The target is FliS from Caldimicrobium sp., a flagellar export chaperone. Its binding site is largely helical, with hydrophobic patches bordered by charged side chains and loops.

Target sequence: MVRPQPRYLEKEVLSANPAAHVVLLYNRAIALLKQILMAESEEDEVKRVKIRAEAFSKVVDILNYLKACLNFEKGGEIAKNLNEIYEVLIEELIRASIRWDEKPVRDSIEILEKLRDAFYAIGRA

Starting minibinder, 64 residues: MSVFSNKNFKSLESIKKYFDEILKEIKSLKDSNDPKDKEKLKIIIEAFFNAHLIDFKEVEKIIK

Co-folded model of the target and the binder:
């Protein structure tokens, strides 16, 4: 039986494409924000509140992680702009989580989709 | 004035507009035959590619 390749080869391939990891985080955040919106049709108030609270917390965690991972030395002005964008998203989503407002949730989905599309456009160059 | 210059983002609407302009600029540079535009596109690609330092294991933990 051939011994399996060490797991570091899989990590090396995945870490050689850091844009793919960013896109995964954007897609996860988008999915969570869509869950927050879909919770509006949940008739059970306790269940609806729980779904939203958990999803908001996870989105904020993703955005804080993305912000913490910014490389200002190599990312230059784009990294600086992303830092401010993540800050505004976090602030608006926390506000929407305290006093429910669907508009910043919908806007954040749109923004994250545009961010993801920019990384897709870069990856195909 | 570059669309990638430092911006003051005070609202979600200003962020949407910023990315609309970025996506337009990327498309324009890709369609151009000007060597200066090709060089600018390369710089933008490298900046986006290098904007984050992400650890694969941390991503798995966060998205669970």
């Amino acid at each position: 039986m051939v011994r399996p390749q060490p797991r570091y080869l899989e990590k090396e391939v995945l870490s050689a494409n850091p844009a793919a990891h960013v896109v995964l985080l954007y897609n996860r955040a988008i999915a969570l924000l869509k869950q927050i919106l879909m919770a509006e049709s949940e008739e059970d108030e306790v269940k609806r509140v729980k779904i939203r609270a958990e999803a908001f917390s996870k989105v904020v965690d993703i955005l804080n992680y993305l912000k913490a991972c910014l490389n200002f030395e190599k990312g230059g002005e784009i990294a600086k702009n992303l830092n401010e964008i993540y800050e505004v998203l976090i602030e608006e989503l926390i506000r929407a989580s305290i006093r429910w407002d669907e508009k910043p949730v919908r806007d954040s989905i749109e923004i994250l989709e545009k961010l993801r599309d920019a990384f897709y456009a870069i990856g195909r160059a | 004035m570059s669309v990638f210059s430092n911006k003051n983002f005070k609202s979600l609407e200003s962020i949407k507009k910023y990315f609309d302009e970025i996506l337009k600029e990327i498309k324009s540079l890709k369609d151009s035959n000007d060597p200066k535009d090709k060089e600018k596109l390369k710089i933008i690609i490298e900046a986006f590619f290098n904007a984050h330092l992400i650890d694969f294991k941390e991503v798995e933990k966060i998205i669970k």

Every structure and outcome here is a computed prediction, untested by experiment. Mutated residues belong to the binder, and the partners they touch to the target. Each step starts from the working design, the best so far, and only improvements are carried forward.

Problem: Histidine 52, in a loop, touches Val22, Leu66 and Leu70 and hydrogen-bonds to Tyr86. Does mutating histidine 52 to asparagine leave less affinity?

Solution: Yes, less is predicted. Of those partners only Val22 remains, suggesting that asparagine is too short for this pocket.

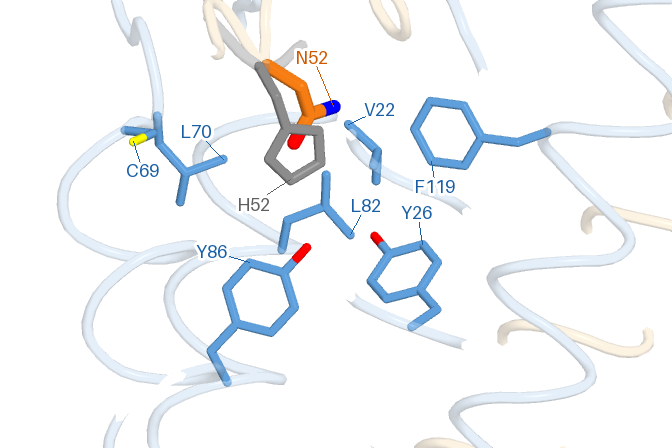
Histidine 52 to asparagine near target Val22 and Tyr86, with the old side chain gray, the new orange and target residues blue. Here and below, any dashes link polar atoms that lie close in one sampled model; some don't hold up in repeat predictions, and the text doesn't count them.

Problem: Loop residue Asn8 grazes Glu84, while Ile63 in helix 3 meets Arg28. Is the binder improved by asparagine 8 to aspartate plus isoleucine 63 to methionine?

Solution: It appears not; predicted binding hardly changes. Methionine still touches Arg28, and any repulsion between Asp8 and Glu84 seems tolerable.

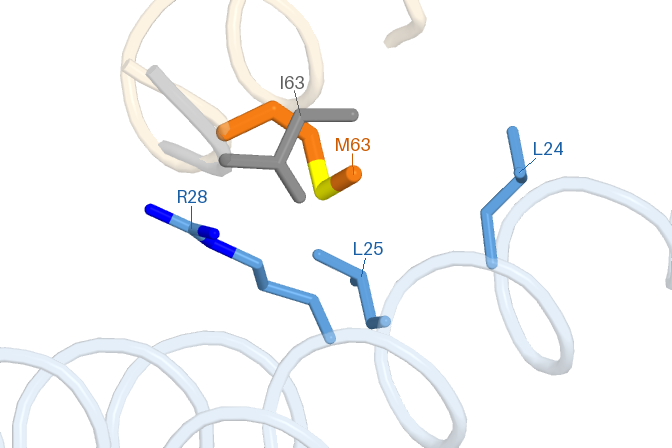
Isoleucine 63 to methionine near target Leu24, Leu25 and Arg28.

Problem: Ala47 in helix 2 rests on Ile78. Does alanine 47 to glutamate undermine the working design?

Solution: No, predicted binding improves, and we keep the mutation. Glutamate also reaches Gly75. Its charge may suit nearby target Lys74, although no salt bridge appears.

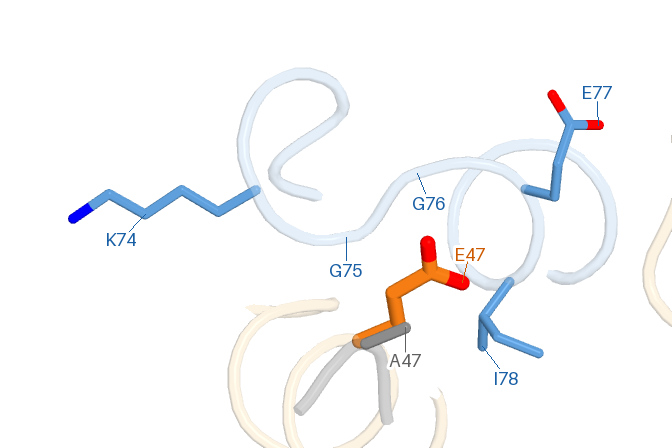
Alanine 47 to glutamate near target Lys74, Gly75 and Ile78.

Problem: Loop residue Ala51 shares a backbone hydrogen bond with Asn71. Would the design bind less well with alanine 51 to aspartate?

Solution: Yes, less well in the model. The bond survives, but aspartate presses against Leu82 and Phe119, probably a costly, greasy setting for a charge.

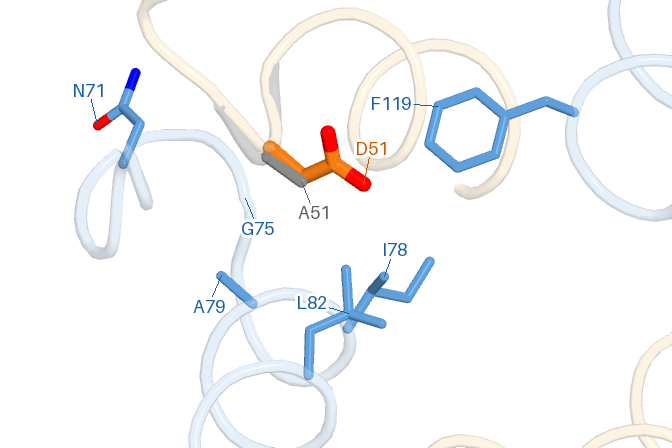
Alanine 51 to aspartate near target Asn71, Leu82 and Phe119.

Problem: Phe19 in helix 1 contacts Ile85, Lys114 and Leu115. Can you tell me whether phenylalanine 19 to leucine improves or spoils binding?

Solution: It improves predicted binding and joins the working design. Leucine trades Ile85 for Ile111, perhaps fitting more comfortably against that target helix.

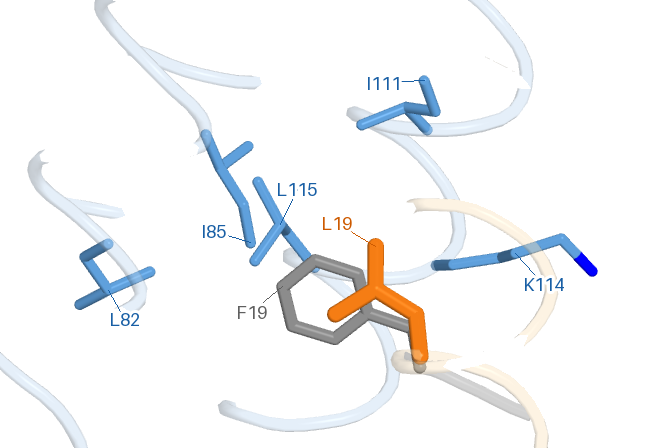
Phenylalanine 19 to leucine near target Ile85, Ile111 and Leu115.

Problem: Asn50 in helix 2 touches Lys74, and His52 bonds to Tyr86. Does asparagine 50 to tyrosine with histidine 52 to asparagine leave less affinity?

Solution: Yes, far less is predicted. Tyrosine keeps Lys74, but the Tyr86 bond disappears, as do backbone bonds to target Cys69 and Tyr65. The binder's loop may be loosening.

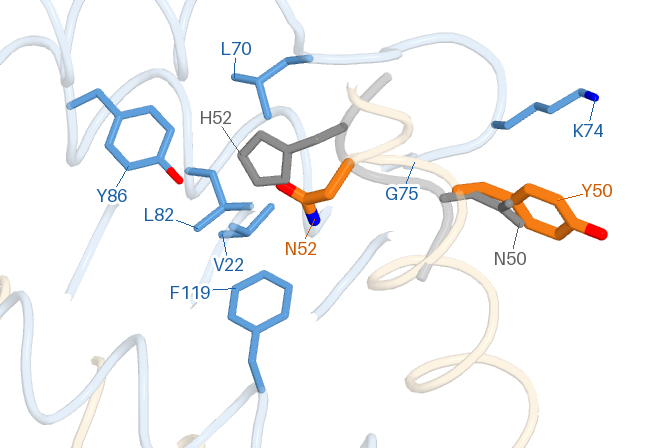
Asparagine 50 to tyrosine and histidine 52 to asparagine near target Lys74 and Tyr86.

Problem: His52 occupies its pocket, and Glu58 in helix 3 lies against Tyr65. Is the binder improved by histidine 52 to asparagine plus glutamate 58 to glutamine?

Solution: It appears not; predicted binding worsens. Glutamine preserves the Tyr65 contact, while Asn52 holds only Val22, making it the likelier cause.

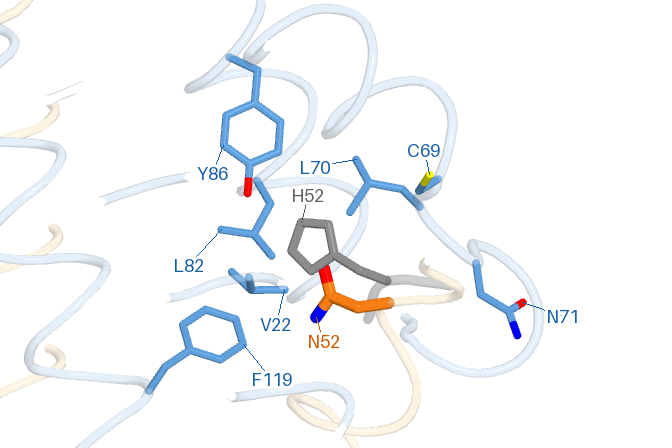
Histidine 52 to asparagine near target Val22, Leu70 and Tyr86.

Problem: Leu23 in helix 1 touches Lys114, Asp117 and Ala118. Does leucine 23 to isoleucine undermine the working design?

Solution: No, it keeps pace in the model. Isoleucine loses Asp117 but retains the others, which apparently suffices.

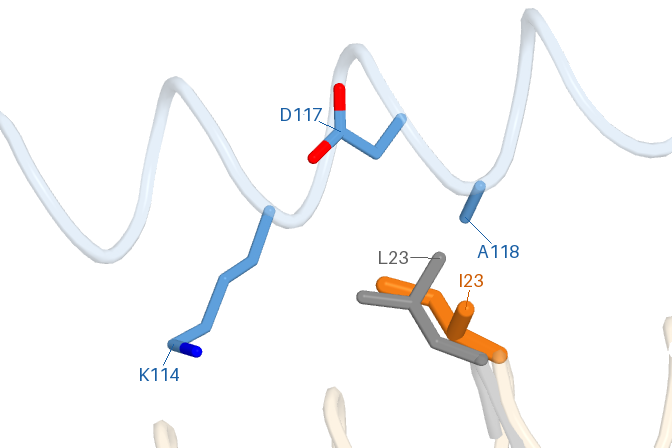
Leucine 23 to isoleucine near target Lys114, Asp117 and Ala118.

Problem: Phe56 in helix 3 leans on His21. Would the design bind less well with phenylalanine 56 to aspartate?

Solution: No, it is expected to bind about as well. Aspartate still meets His21, so the ring seems dispensable.

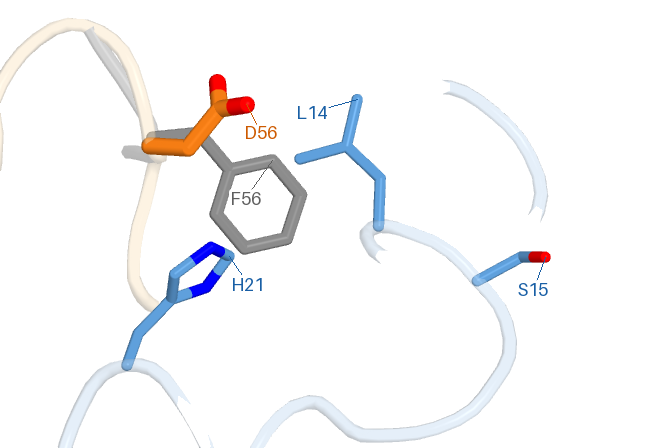
Phenylalanine 56 to aspartate near target Leu14, Ser15 and His21.

Problem: Phe49 in helix 2 touches Pro18, and His52 reaches Tyr86. Would you say phenylalanine 49 to leucine with histidine 52 to asparagine improves or spoils binding?

Solution: The pair spoils predicted binding. Leucine only brushes Ala19 and Ile122, and asparagine again gives up most pocket contacts, which could explain the loss by itself.

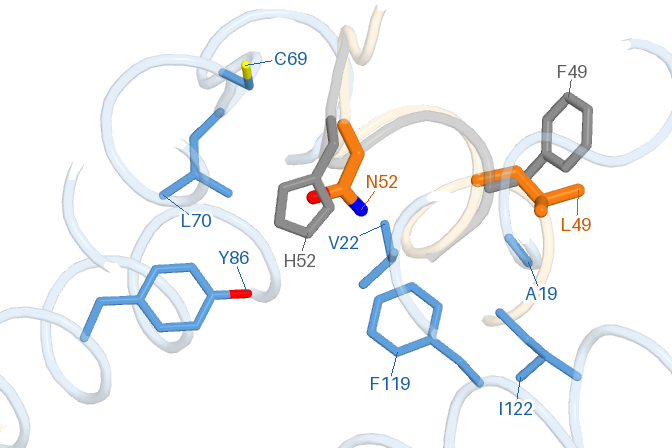
Phenylalanine 49 to leucine and histidine 52 to asparagine near target Ala19, Tyr86 and Ile122.

Problem: His52 still sits among Val22, Leu66, Leu70 and Tyr86. Does histidine 52 to asparagine alone leave the present working design with less affinity?

Solution: Yes, predicted affinity falls. Asparagine touches Val22 and Phe119, apparently a poor substitute for the ring's packing and hydrogen bond.

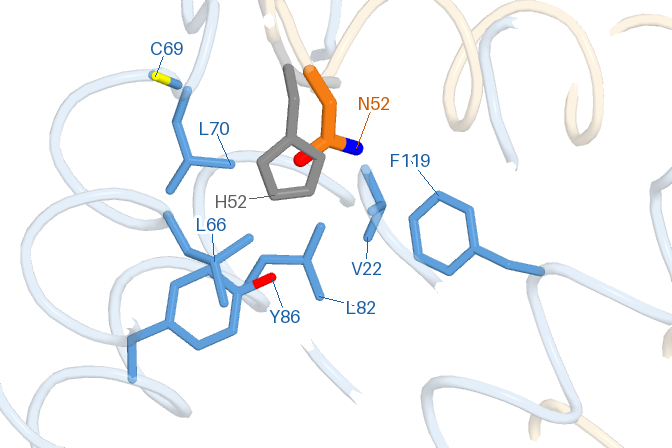
Histidine 52 to asparagine near target Val22, Tyr86 and Phe119.

Problem: Lys16 in helix 1 forms salt bridges with Asp107 and Glu110. Is the binder improved by lysine 16 to arginine?

Solution: It appears not; the prediction stays level. Arginine lies against Glu110 and Lys114 without either bridge, suggesting that those bridges contribute little overall.

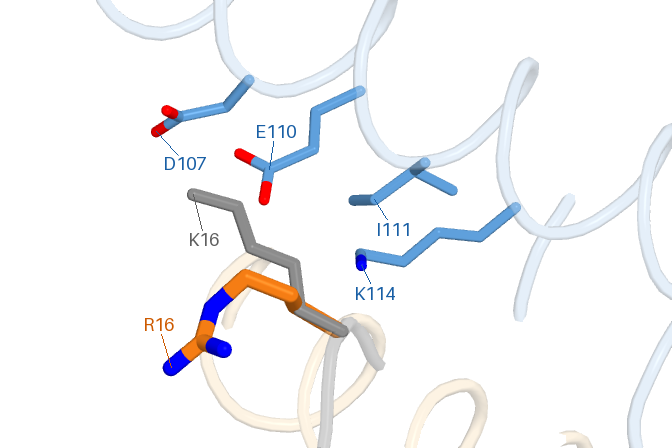
Lysine 16 to arginine near target Asp107, Glu110 and Lys114.

Problem: Lys27 in helix 1 has no lasting partner, and Glu58 touches Tyr65. Does lysine 27 to glutamate with glutamate 58 to glutamine undermine the working design?

Solution: No, modelled binding holds steady. Glu27 skims Ala121 and Gln58 keeps Tyr65, so neither original charge seems essential.

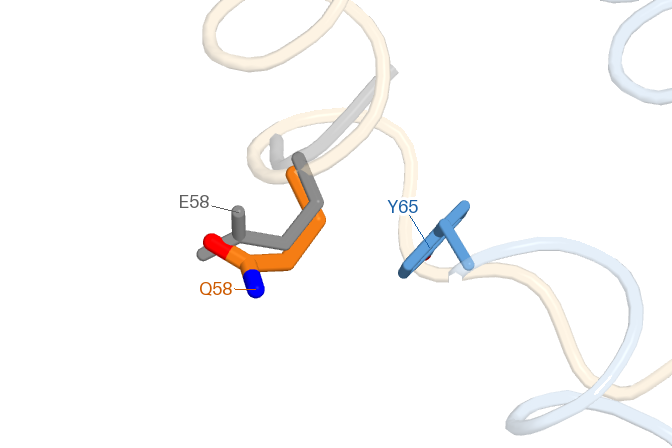
Glutamate 58 to glutamine near target Tyr65.

Problem: Tyr18 in helix 1 hydrogen-bonds to Asn81 and touches Ile85, while Glu47 meets Gly75 and Ile78. Would the design bind less well with tyrosine 18 to histidine and glutamate 47 to aspartate?

Solution: No, about as well, by prediction. Histidine scarcely reaches Asn81, and aspartate keeps only Ile78. Perhaps charge matters more than reach at position 47.

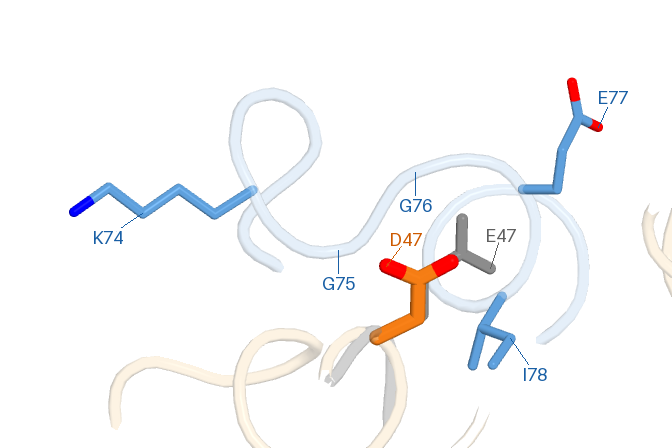
Glutamate 47 to aspartate near target Lys74, Gly75 and Ile78.

Problem: Leu23 contacts Lys114, Asp117 and Ala118, and Ile63 contacts Arg28. Can you tell me whether leucine 23 to methionine with isoleucine 63 to glutamate improves or spoils binding?

Solution: The pair spoils predicted binding badly. Methionine exchanges Lys114 for Ala121, and glutamate only grazes Leu24 and Arg28. Lost hydrophobic packing may be responsible, but we cannot single out either mutation.

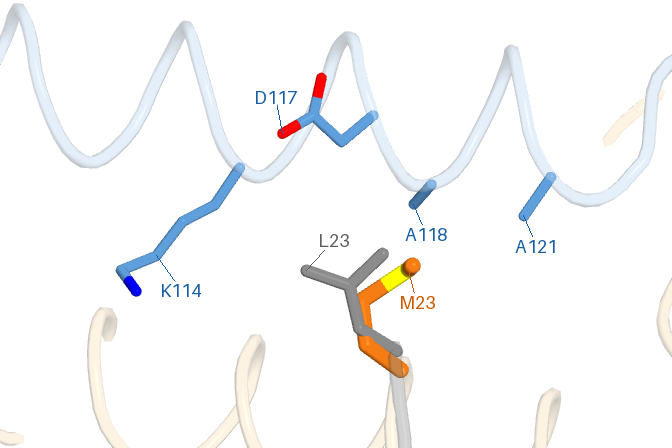
Leucine 23 to methionine near target Lys114, Ala118 and Ala121.

Problem: Loop residue Lys7 lightly brushes Glu84. Does lysine 7 to glutamine leave less affinity?

Solution: No, about the same is predicted. Glutamine settles against Asn81, and the lysine's charge probably adds little.

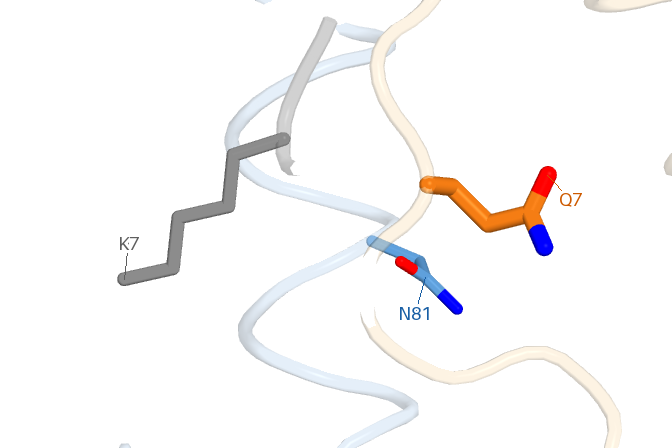
Lysine 7 to glutamine near target Asn81, with the old binder laid onto the new pose.

Problem: Ile26 in helix 1 touches Ala121 and Ile122, and Phe56 touches His21. Is the binder improved by isoleucine 26 to asparagine plus phenylalanine 56 to tyrosine?

Solution: It appears so in the model, and we keep both. Asn26 retains Ile122, while Tyr56 retains His21 and adds Val13. New backbone hydrogen bonds join binder Tyr56 to target Val13 and binder Ile54 to target Ser15. Securing this target loop plausibly helps, though neither mutation is tested alone.

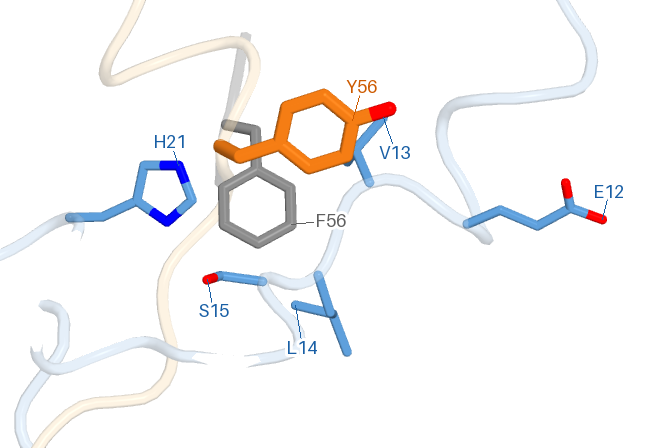
Phenylalanine 56 to tyrosine near target Val13, Ser15 and His21.

Problem: Loop residue Asn6 just reaches Glu77 and Lys80. Does asparagine 6 to proline undermine the working design?

Solution: No, predicted binding keeps pace. Proline rests on Glu77, and the loop seems to tolerate its rigidity.

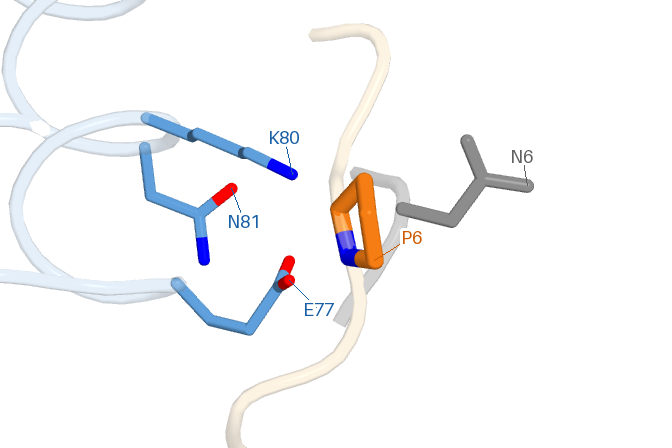
Asparagine 6 to proline near target Glu77, Lys80 and Asn81.

Problem: Lys7 now touches Asn81, while Lys27 lacks a steady partner. Would the design bind less well with lysine 7 to glutamine and lysine 27 to glutamate?

Solution: No, computed binding is similar. Gln7 skims Asn81 and Glu84, and Glu27 finds no lasting contact, so both positions look peripheral.

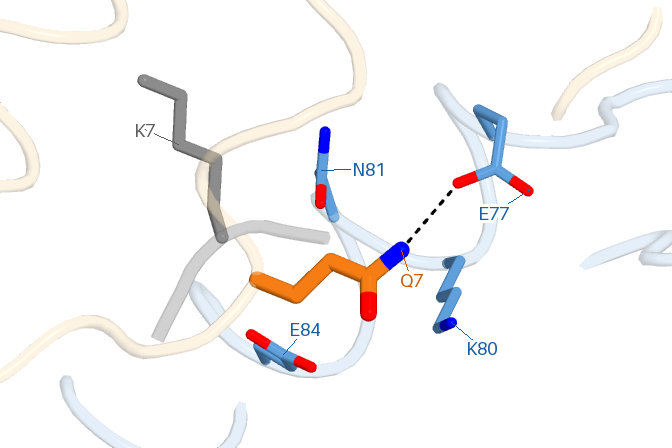
Lysine 7 to glutamine near target Asn81 and Glu84.

The best design carries alanine 47 to glutamate, phenylalanine 19 to leucine, isoleucine 26 to asparagine and phenylalanine 56 to tyrosine. It is predicted to bind far better than the start, with a confidently modelled interface.

Final sequence: MSVFSNKNFKSLESIKKYLDEILKENKSLKDSNDPKDKEKLKIIIEEFFNAHLIDYKEVEKIIK

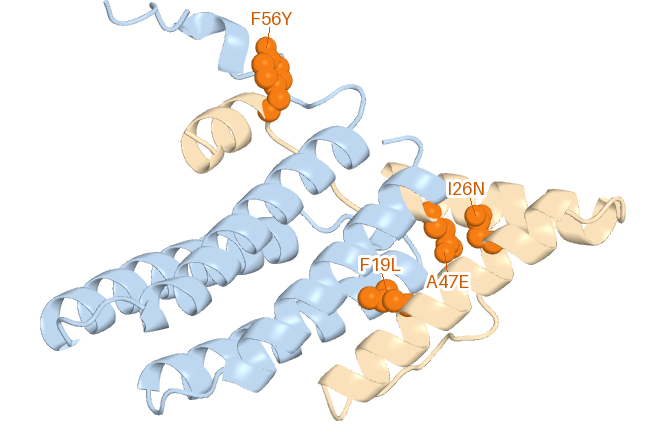
The final complex, with the target pale blue, the binder pale orange and side chains that differ from the start as orange spheres.

So what does this target want? The predictions favor histidine at binder position 52, nestled among hydrophobic residues and bonded to target Tyr86. Around it they favor a small, uncharged residue at 51 and a loop whose backbone bonds to target Asn71, Cys69 and Tyr65.

Along the binder's helices, they favor leucine over phenylalanine at 19, leucine or isoleucine at 23, and an acidic residue at 47. They also favor Tyr56 together with Asn26, a combination that comes with backbone bonds to target Val13 and Ser15. Binder Leu12, Ile15, Phe48 and Ile54 supply further hydrophobic contacts, though no step tests them.

The changes to avoid, by these predictions, are asparagine at 52, especially alongside tyrosine at 50, aspartate at 51, and methionine at 23 combined with glutamate at 63.